Antibody substitutions against a VOC family protein from Candidatus Bathyarchaeota archaeon

Target sequence: MMKGIEGMITFTYYYDIEKAAEFYRETLEFEEVLSKDWVKIYKLGQDSHIGLVDAKMGHLKPASEKPVMLSVYVEDVYAVHKMLDEKGVKTNHPPQSSGDLDMKGFLLEDTEGYVIEFLTFYTKPYGE

Starting Fv, its heavy chain (HC) and light chain (LC) each numbered sequentially: VH: EVQLEQSGAELMKPGASVKISCKATGYTSTNRAMEWIKQRPGHSLEWIGEIDFKFLEAYYNEKVKGKVTFTADASSNTAYMQLSSLTSEDSAVYYCARWYKERQYWGQGTTLTVSS VL: DIELTQSPATLSVTPGDSVSLSCRASQSVYAKLHWYQQKSHESPRLLIKYASTLMSGIPSRFSGSGSGTDFTLSINSVETEDFGVYFCQQVNGGPFTFGGGTKLDIK

Predicted structure:
């Protein structure tokens, strides 16, 4: 077992990092913990982070198809959906059951097409 | 064993309202949604919507907006569907269904007949 | 809403025949499609979840395949207990719509 892991940052890459930062900071209301011209970092829960990177300065470039999903699990997915709906954010549907997984959620896209999922676990698939 | 027990058949007049119940038994607790499905004679299944037992929020098929109201009593593990302003188009068998521990359970169905 | 088109509407066969039932979605539902069997005067019974996963207690002569928009339910060597109506359901999102059904009749 790898020892000493203290957390994780997922980096996503953008052609317009300032537009993306406005979405994460203002629309999603994520806590911004670092802001530089080429990178913005948002804290998610206790030890998770998402970092936005300017494509000109990063190792990767945005692509039309992004084979990742940013899944953000929350205490009350209905409260989150209501907040986003009041801000006019388009989602695929209101919170909805997920078949045989004990969760409920919905999807949206950020400013450059990264898919974000918000969900509430009724029974967590990890750690109880 | 998990079972969904629905209330009995209903014979109603046009314009009335009816409330159908679905009681879940055989497990300790769950906040899983209860789904409702309609089937008119000779027609396919129609997903009506679902109600969440933890947050008591409902999601309705647009086709039934204004026709149905879901409620639930989490303490008795019972979901309810109320249909209002009944017409002959509401005559159908109504099922409740729920996922629990990777299996799907269905109620026995409640037949609603709206006399012309 | 995502529309599901099932074909054929009716399929008449003799016990022992092998059959395939089609379900087509109006847009990709990935593998998020379920198959149900409904016998006369009974609740639907889930046969296959997520396109290809056979449910516990369902005979192995049933199988499912497909992804995206085209899905198939196959029954190898139909038995008399298999006659009834078969429905597909998409569970990708929005209202979880059902197909119109395929009736499997004895010839």
């Amino acid at each position: 077992m790898m020892k000493g892991i203290e957390g994780m940052i997922t980096f996503t890459y953008y052609y317009d990092i300032e537009k993306a930062a406005e979405f994460y900071r203002e629309t999603l209301e994520f806590e911004e913990v670092l802001s530089k011209d080429w990178v913005k970092i948002y804290k998610l829960g206790q030890d998770s982070h998402i970092g936005l990177v300017d494509a000109k300065m990063g190792h990767l470039k945005p692509a039309s198809e992004k084979p990742v999903m940013l899944s953000v699990y929350v205490e009350d997915v209905y409260a989150v959906h209501k907040m986003l709906d009041e801000k006019g954010v388009k989602t695929n549907h209101p919170p909805q059951s997920s078949g045989d997984l004990d969760m409920k959620g919905f999807l949206l896209e950020d400013t450059e097409g990264y898919v974000i999922e918000f969900l509430t676990f009724y029974t967590k698939p990890y750690g109880e | 064993e998990v079972q969904l027990e629905q209330s009995g058949a209903e014979l109603m007049k046009p314009g009335a309202s009816v409330k159908i119940s679905c009681k879940a038994t055989g497990y300790t607790s769950t906040n899983r949604a209860m789904e409702w499905i309609k089937q008119r004679p000779g027609h396919s299944l129609e997903w009506i919507g679902e109600i969440d037992f933890k947050f008591l929020e409902a999601y309705y098929n647009e086709k039934v907006k204004g026709k149905v109201t879901f409620t639930a009593d989490a303490s008795s593990n019972t979901a309810y569907m109320q249909l209002s302003s009944l017409t002959s188009e509401d005559s159908a068998v109504y099922y409740c269904a729920r996922w629990y521990k990777e299996r799907q359970y269905w109620g026995q169905g409640t037949t609603l007949t709206v006399s012309s | 809403d995502i529309e599901l088109t099932q074909s054929p509407a009716t399929l008449s066969v003799t016990p022992g025949d092998s059959v395939s039932l089609s379900c087509r979605a109006s847009q990709s539902v990935y593998a998020k499609l379920h198959w149900y069997q409904q016998k006369s005067h009974e609740s639907p019974r889930l046969l296959i979840k997520y396109a290809s996963t056979l449910m516990s207690g369902i005979p192995s002569r049933f199988s499912g395949s497909g992804s995206g928009t085209d899905f198939t339910l196959s029954i190898n060597s139909v038995e008399t207990e298999d006659f009834g109506v078969y429905f597909c359901q998409q569970v990708n999102g929005g209202p979880f719509t059902f197909g119109g059904g395929t009736k499997l009749d004895i010839k």

All structures and binding outcomes here are computed predictions, not laboratory measurements.

1. Q: LC F96, in CDR-L3, rests against target Q96. What does LC F96R do to the starting design?

A: The mutant is predicted to bind more tightly and becomes the baseline. The arginine hydrogen-bonds to target S97 through both backbone and side chain. This exposed loop probably suits a long hydrogen-bond donor better than a nonpolar ring.

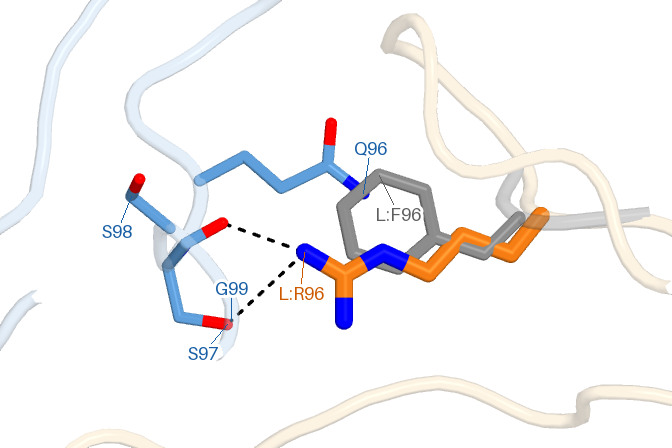
LC F96R beside target Q96, S97, S98 and G99, with the old side chain gray, the new one orange and target residues blue. Here and below, any dashes link polar atoms that lie close in one sampled model; the text follows the consensus of the predictions, so the two can differ.

2. Q: HC R32, in CDR-H1, forms a salt bridge with target D102 and a hydrogen bond to the target G99 backbone. HC K54, in CDR-H2, leans on target Y122, while HC R103 has no lasting contact. How does HC R32G/K54E/R103N fare?

A: It is a predicted gain, and all three substitutions enter the baseline. HC G32 gives up the arginine's bonds, and HC N103 remains uninvolved. HC E54 pairs with target K104, replacing HC E50 as its salt-bridge partner. Putting an acid instead of a base near that lysine plausibly helps, though no substitution is tested alone.

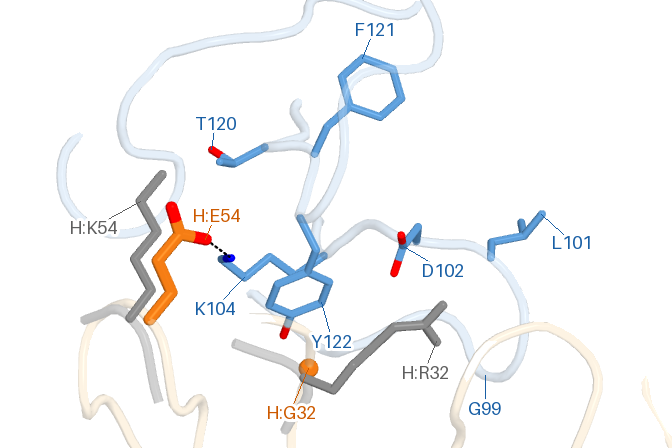
HC R32G/K54E near target G99, D102, K104 and Y122.

3. Q: HC E54 pairs with target K104, HC E57 lies against target Y78, and LC R96 now touches target Q96 and bonds to the S97 backbone. What follows from HC E54Y/HC E57L/LC R96K?

A: Predicted binding is far weaker, so the baseline stands. HC L57 and LC K96 keep their predecessors' contacts, and the leucine adds a backbone hydrogen bond to target K104. HC Y54, however, trades the salt bridge for contact with target Y122, and HC D52 loses its hydrogen bond to that tyrosine. Disruption of this polar cluster is a likely cause.

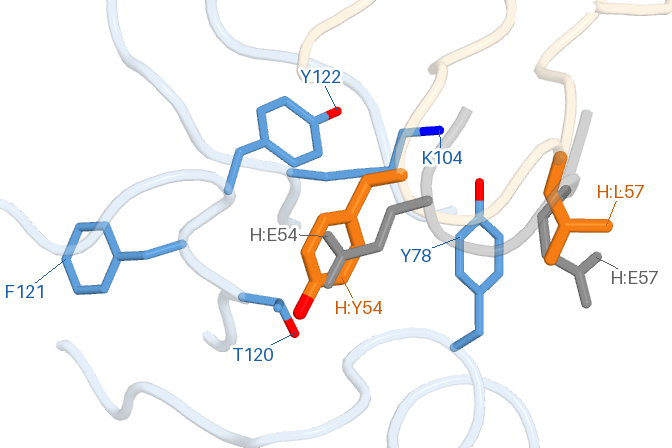
HC E54Y/E57L near target Y78, K104 and Y122.

4. Q: In CDR-H2, HC F55 sits against target D76, Y78 and K104, and HC Y59 covers target H93, P94 and Q96. LC G93 only grazes target H93 and Q96. How does HC F55Y/HC Y59S/LC G93Y compare?

A: The set is predicted to be very harmful and is dropped. HC Y55 hydrogen-bonds to the target E75 backbone, HC S59 bonds to target Q96, and LC Y93 meets target N92. But serine cannot cover the loop as the ring did, and the HC E54 salt bridge disappears, as do hydrogen bonds from LC Y50 and LC G94. These losses seem to outweigh the additions.

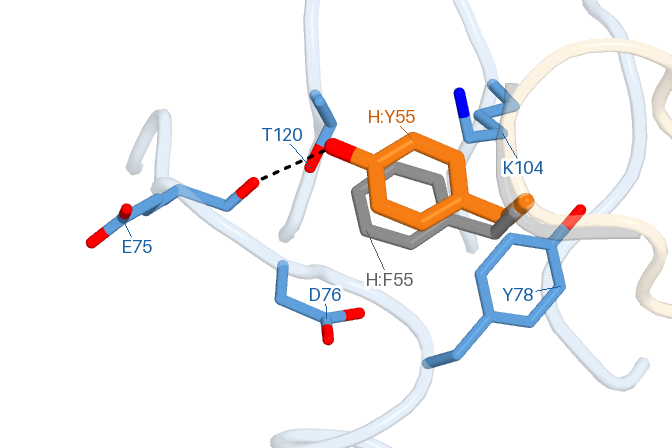
HC F55Y near target E75, D76, Y78 and K104.

5. Q: HC E54 pairs with target K104, HC W99 of CDR-H3 lies over target G99 and D100, and framework residue LC K49 forms a salt bridge with target D100. What is the effect of HC E54V/HC W99Y/LC K49R?

A: The mutant is predicted to bind worse and is set aside. LC R49 preserves its salt bridge, but the smaller HC Y99 makes no consistent contact. HC V54 touches target Y122, while HC E50 abandons its bonds to target S97 and pairs with K104. An acid at HC 54 may therefore also free HC E50 to hold the loop.

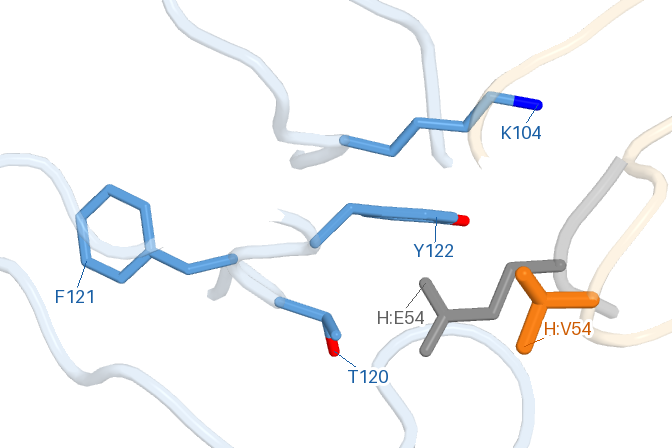
HC E54V near target K104, T120, F121 and Y122.

6. Q: HC N31, in CDR-H1, only brushes target Y122. What does HC N31L change?

A: It is predicted to be harmless but no improvement, so the asparagine stays. The leucine finds no stable partner, suggesting that this edge position contributes little.

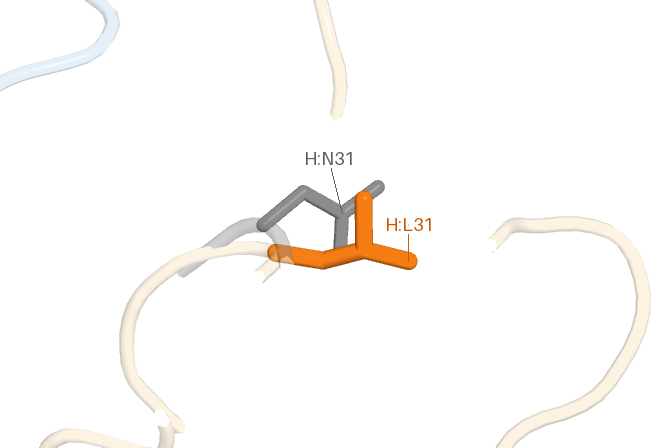
HC N31L, with no target residue near enough to draw.

7. Q: HC Y59 covers target H93, P94 and Q96, HC E102 in CDR-H3 grazes target D100, and the LC G94 backbone hydrogen-bonds to target Q96. What comes of HC Y59H/HC E102D/LC G94N?

A: The result is a large predicted loss, and none is kept. HC H59 bonds to target Q96 but no longer reaches H93. LC N94 touches target H93 and loses the backbone bond, perhaps because that geometry needs glycine's flexibility. HC D102 puts negative charge near target D100, which also loses its hydrogen bond with LC Y50. Any of these could contribute.

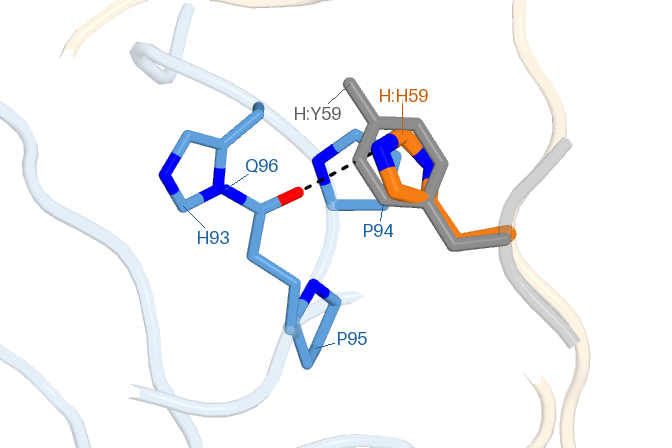
HC Y59H against target H93, P94, P95 and Q96.

8. Q: HC G32 scarcely reaches target Y122, HC E57 contacts target Y78, and HC Y59 spans target H93, P94 and Q96. How does HC G32Y/E57Q/Y59T perform?

A: It is predicted to impair binding, leaving the baseline in place. HC Y32 reaches target D102 and Y122, but HC D52 stops nestling against that tyrosine. HC Q57 retains target Y78, and HC T59 bonds to the target P95 backbone while losing H93. The extra contacts apparently fail to repay the smaller side chain at HC 59 or the disturbance around HC D52.

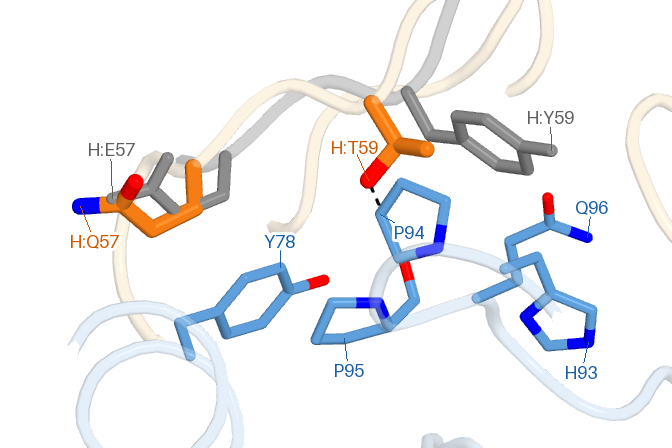
HC Y59T/E57Q near target Y78, H93, P94, P95 and Q96.

9. Q: HC D52, in CDR-H2, touches target Y78, pairs with K104 and hydrogen-bonds to Y122. HC Y59 covers target H93, P94 and Q96, and HC K101 skims target D100. What happens with HC D52F/Y59T/K101H?

A: This mutant is predicted to bind far more weakly and is discarded. Its placement on the target is too uncertain to assign contacts. HC Y59T still allowed a defined complex in mutant 8, so suspicion falls mainly on HC D52F, whose bulky ring can make neither of the aspartate's polar bonds.

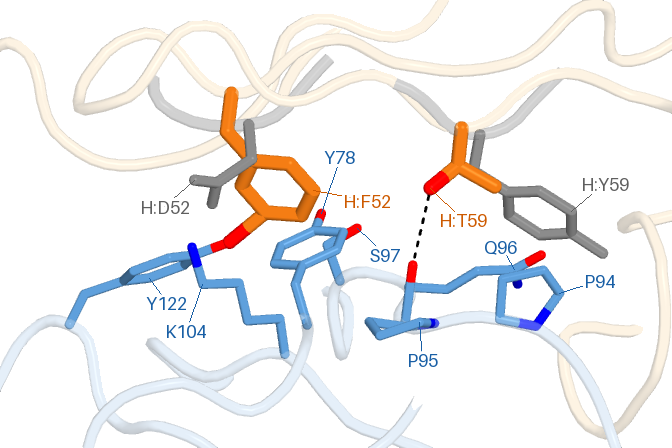
HC D52F/Y59T near target Y78, P94, Q96, K104 and Y122.

10. Q: HC F55 rests on target D76, Y78 and K104, whereas HC N103 and LC A31 have no regular target partner. What does HC F55Y/HC N103D/LC A31S do?

A: Binding is predicted to be worse, and the baseline is retained. HC Y55 keeps all three contacts and again bonds to the target E75 backbone, while the other two positions stay out of contact. The contacts do not explain the loss.

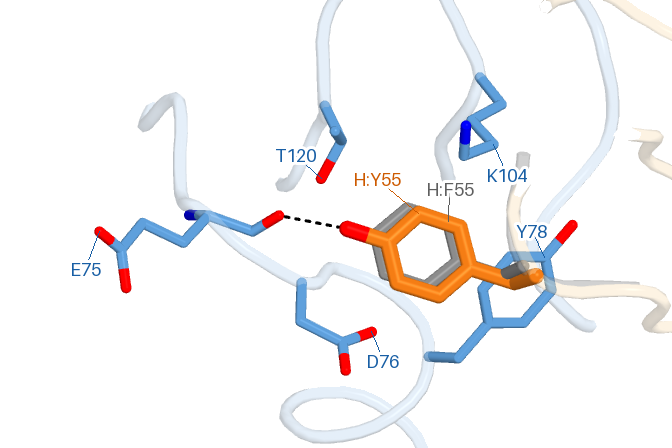
HC F55Y with target E75, D76, Y78, K104 and T120.

11. Q: HC F55 meets target D76, Y78 and K104, HC W99 lies over target G99 and D100, and LC G94 bonds through its backbone to target Q96. How does HC F55W/HC W99L/LC G94I fare?

A: The combination is predicted to impair binding severely and is not kept. No reliable binding arrangement emerges. Crowding at HC 55, lost surface at HC 99 and a branched residue replacing glycine are all possible causes.

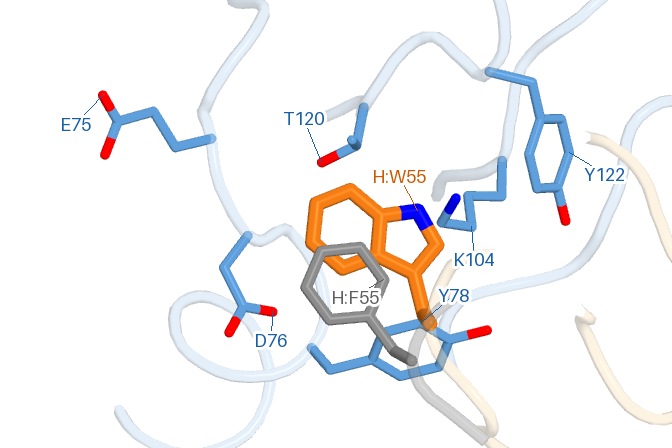
HC F55W, overlaid on the baseline's pose, near target D76, Y78, K104 and Y122.

12. Q: HC E54 pairs with target K104, HC E57 touches target Y78, and LC R96 engages target Q96 and S97. What results from HC E54R/HC E57Q/LC R96A?

A: A large predicted loss rules it out. HC Q57 keeps its contact, but LC A96 is too short to hold the loop. HC R54 settles against target Y122, and HC E50 again pairs with target K104. The mutant reverses the charge beside that lysine and removes the arginine gained in mutant 1, and both probably hurt.

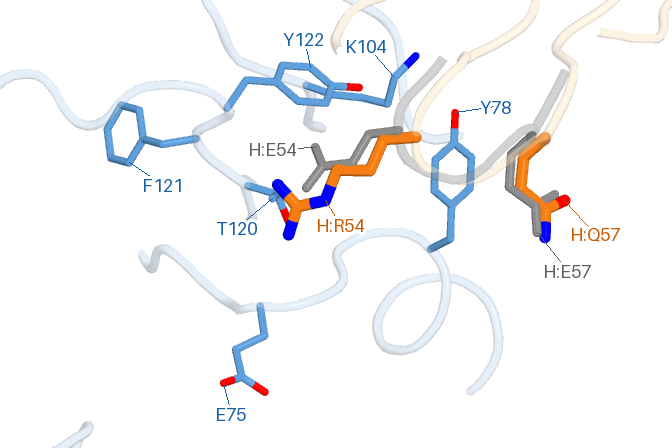
HC E54R/E57Q near target Y78, K104 and Y122.

13. Q: HC G32 grazes target Y122, HC E57 lies on target Y78, and HC Y59 covers target H93, P94 and Q96. How does HC G32D/E57M/Y59L compare?

A: It is predicted to bind much worse, and the baseline holds. HC M57 keeps target Y78, but HC L59 misses target H93, and HC E50 and D52 both lose close contacts. HC D32 touches target Y122 while bringing its charge near target D102, so repulsion may compound the loss of the tyrosine ring.

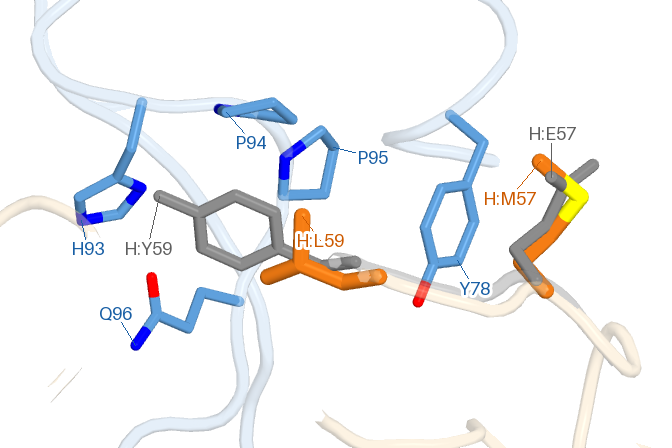
HC Y59L/E57M near target Y78, H93, P94 and Q96.

14. Q: LC Y50, in CDR-L2, hydrogen-bonds to target D100, while HC S29 and LC Y30 make no sustained contact. What is the effect of HC S29F/LC Y30G/LC Y50W?

A: The set is predicted to be helpful and becomes the baseline. LC W50 both bonds to target D100 and lies against it, and LC K49 adds close contact to its salt bridge. A broader ring that still donates a hydrogen bond plausibly encloses the aspartate better. HC F29 and LC G30 remain out of contact, though they could act indirectly.

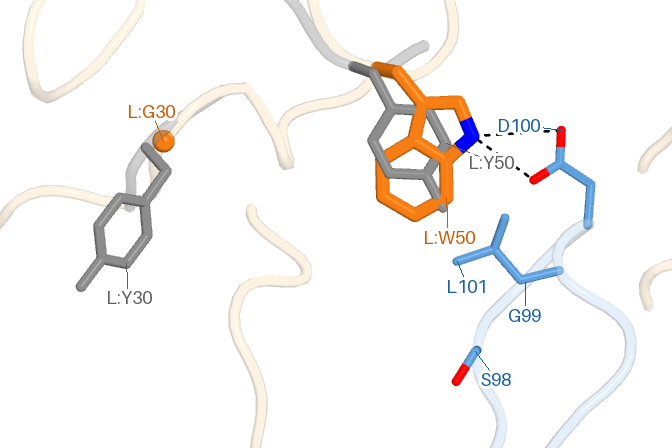
LC Y50W/Y30G with target S98, G99, D100 and L101.

15. Q: In this baseline, HC E102 sits near the similarly charged target D100. What does HC E102P do?

A: Predicted binding is essentially unchanged, so the glutamate stays. Proline removes the charge and hardly touches target D100. Either the repulsion is mild or proline's rigidity offsets the relief.

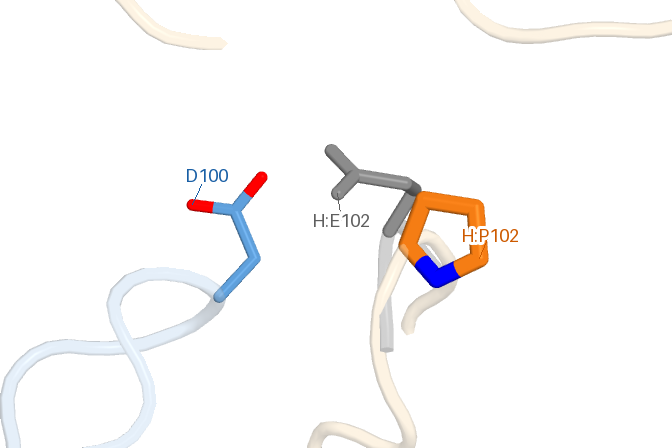
HC E102P beside target D100.

The best design is mutant 14, which carries HC S29F/R32G/K54E/R103N and LC Y30G/Y50W/F96R. It has a confidently modelled interface and is predicted to bind far better than the start.

Final sequence: VH: EVQLEQSGAELMKPGASVKISCKATGYTFTNGAMEWIKQRPGHSLEWIGEIDFEFLEAYYNEKVKGKVTFTADASSNTAYMQLSSLTSEDSAVYYCARWYKENQYWGQGTTLTVSS VL: DIELTQSPATLSVTPGDSVSLSCRASQSVGAKLHWYQQKSHESPRLLIKWASTLMSGIPSRFSGSGSGTDFTLSINSVETEDFGVYFCQQVNGGPRTFGGGTKLDIK

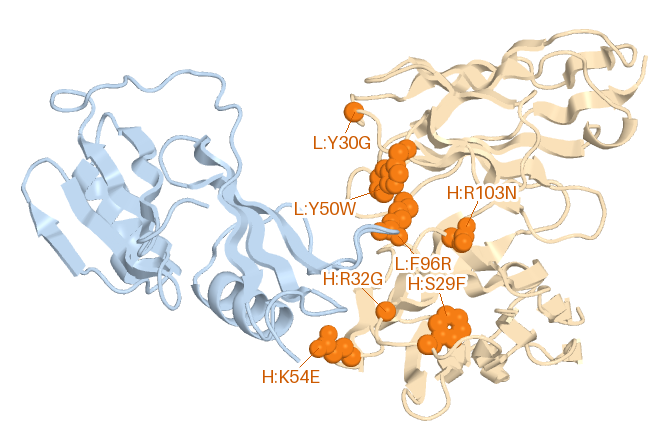
The whole final complex, with the target pale blue, the binder pale orange and side chains differing from the start as orange spheres.

The predictions favor a binder that holds two parts of this target. Around target Y78, K104 and Y122, they favor acids at HC 52 and HC 54 to pair with the lysine, with phenylalanine at HC 55 alongside. Along the target loop from P94 to D100, they favor tyrosine at HC 59 over P94 and Q96, glycine at LC 94 for its backbone bond, and HC E50 and LC R96 bonding to S97. Target D100 is best surrounded by a positive charge at LC 49 and tryptophans at LC 50 and HC 99.

The predictions disfavor removing either acid near target K104, shrinking HC Y59 or HC W99, enlarging HC F55 or LC G94, and placing an acid at HC 32 near target D102. Those cautions all come from combined substitutions, so individual blame is uncertain. They also suggest that a new hydrogen bond is a poor trade when it costs established contacts.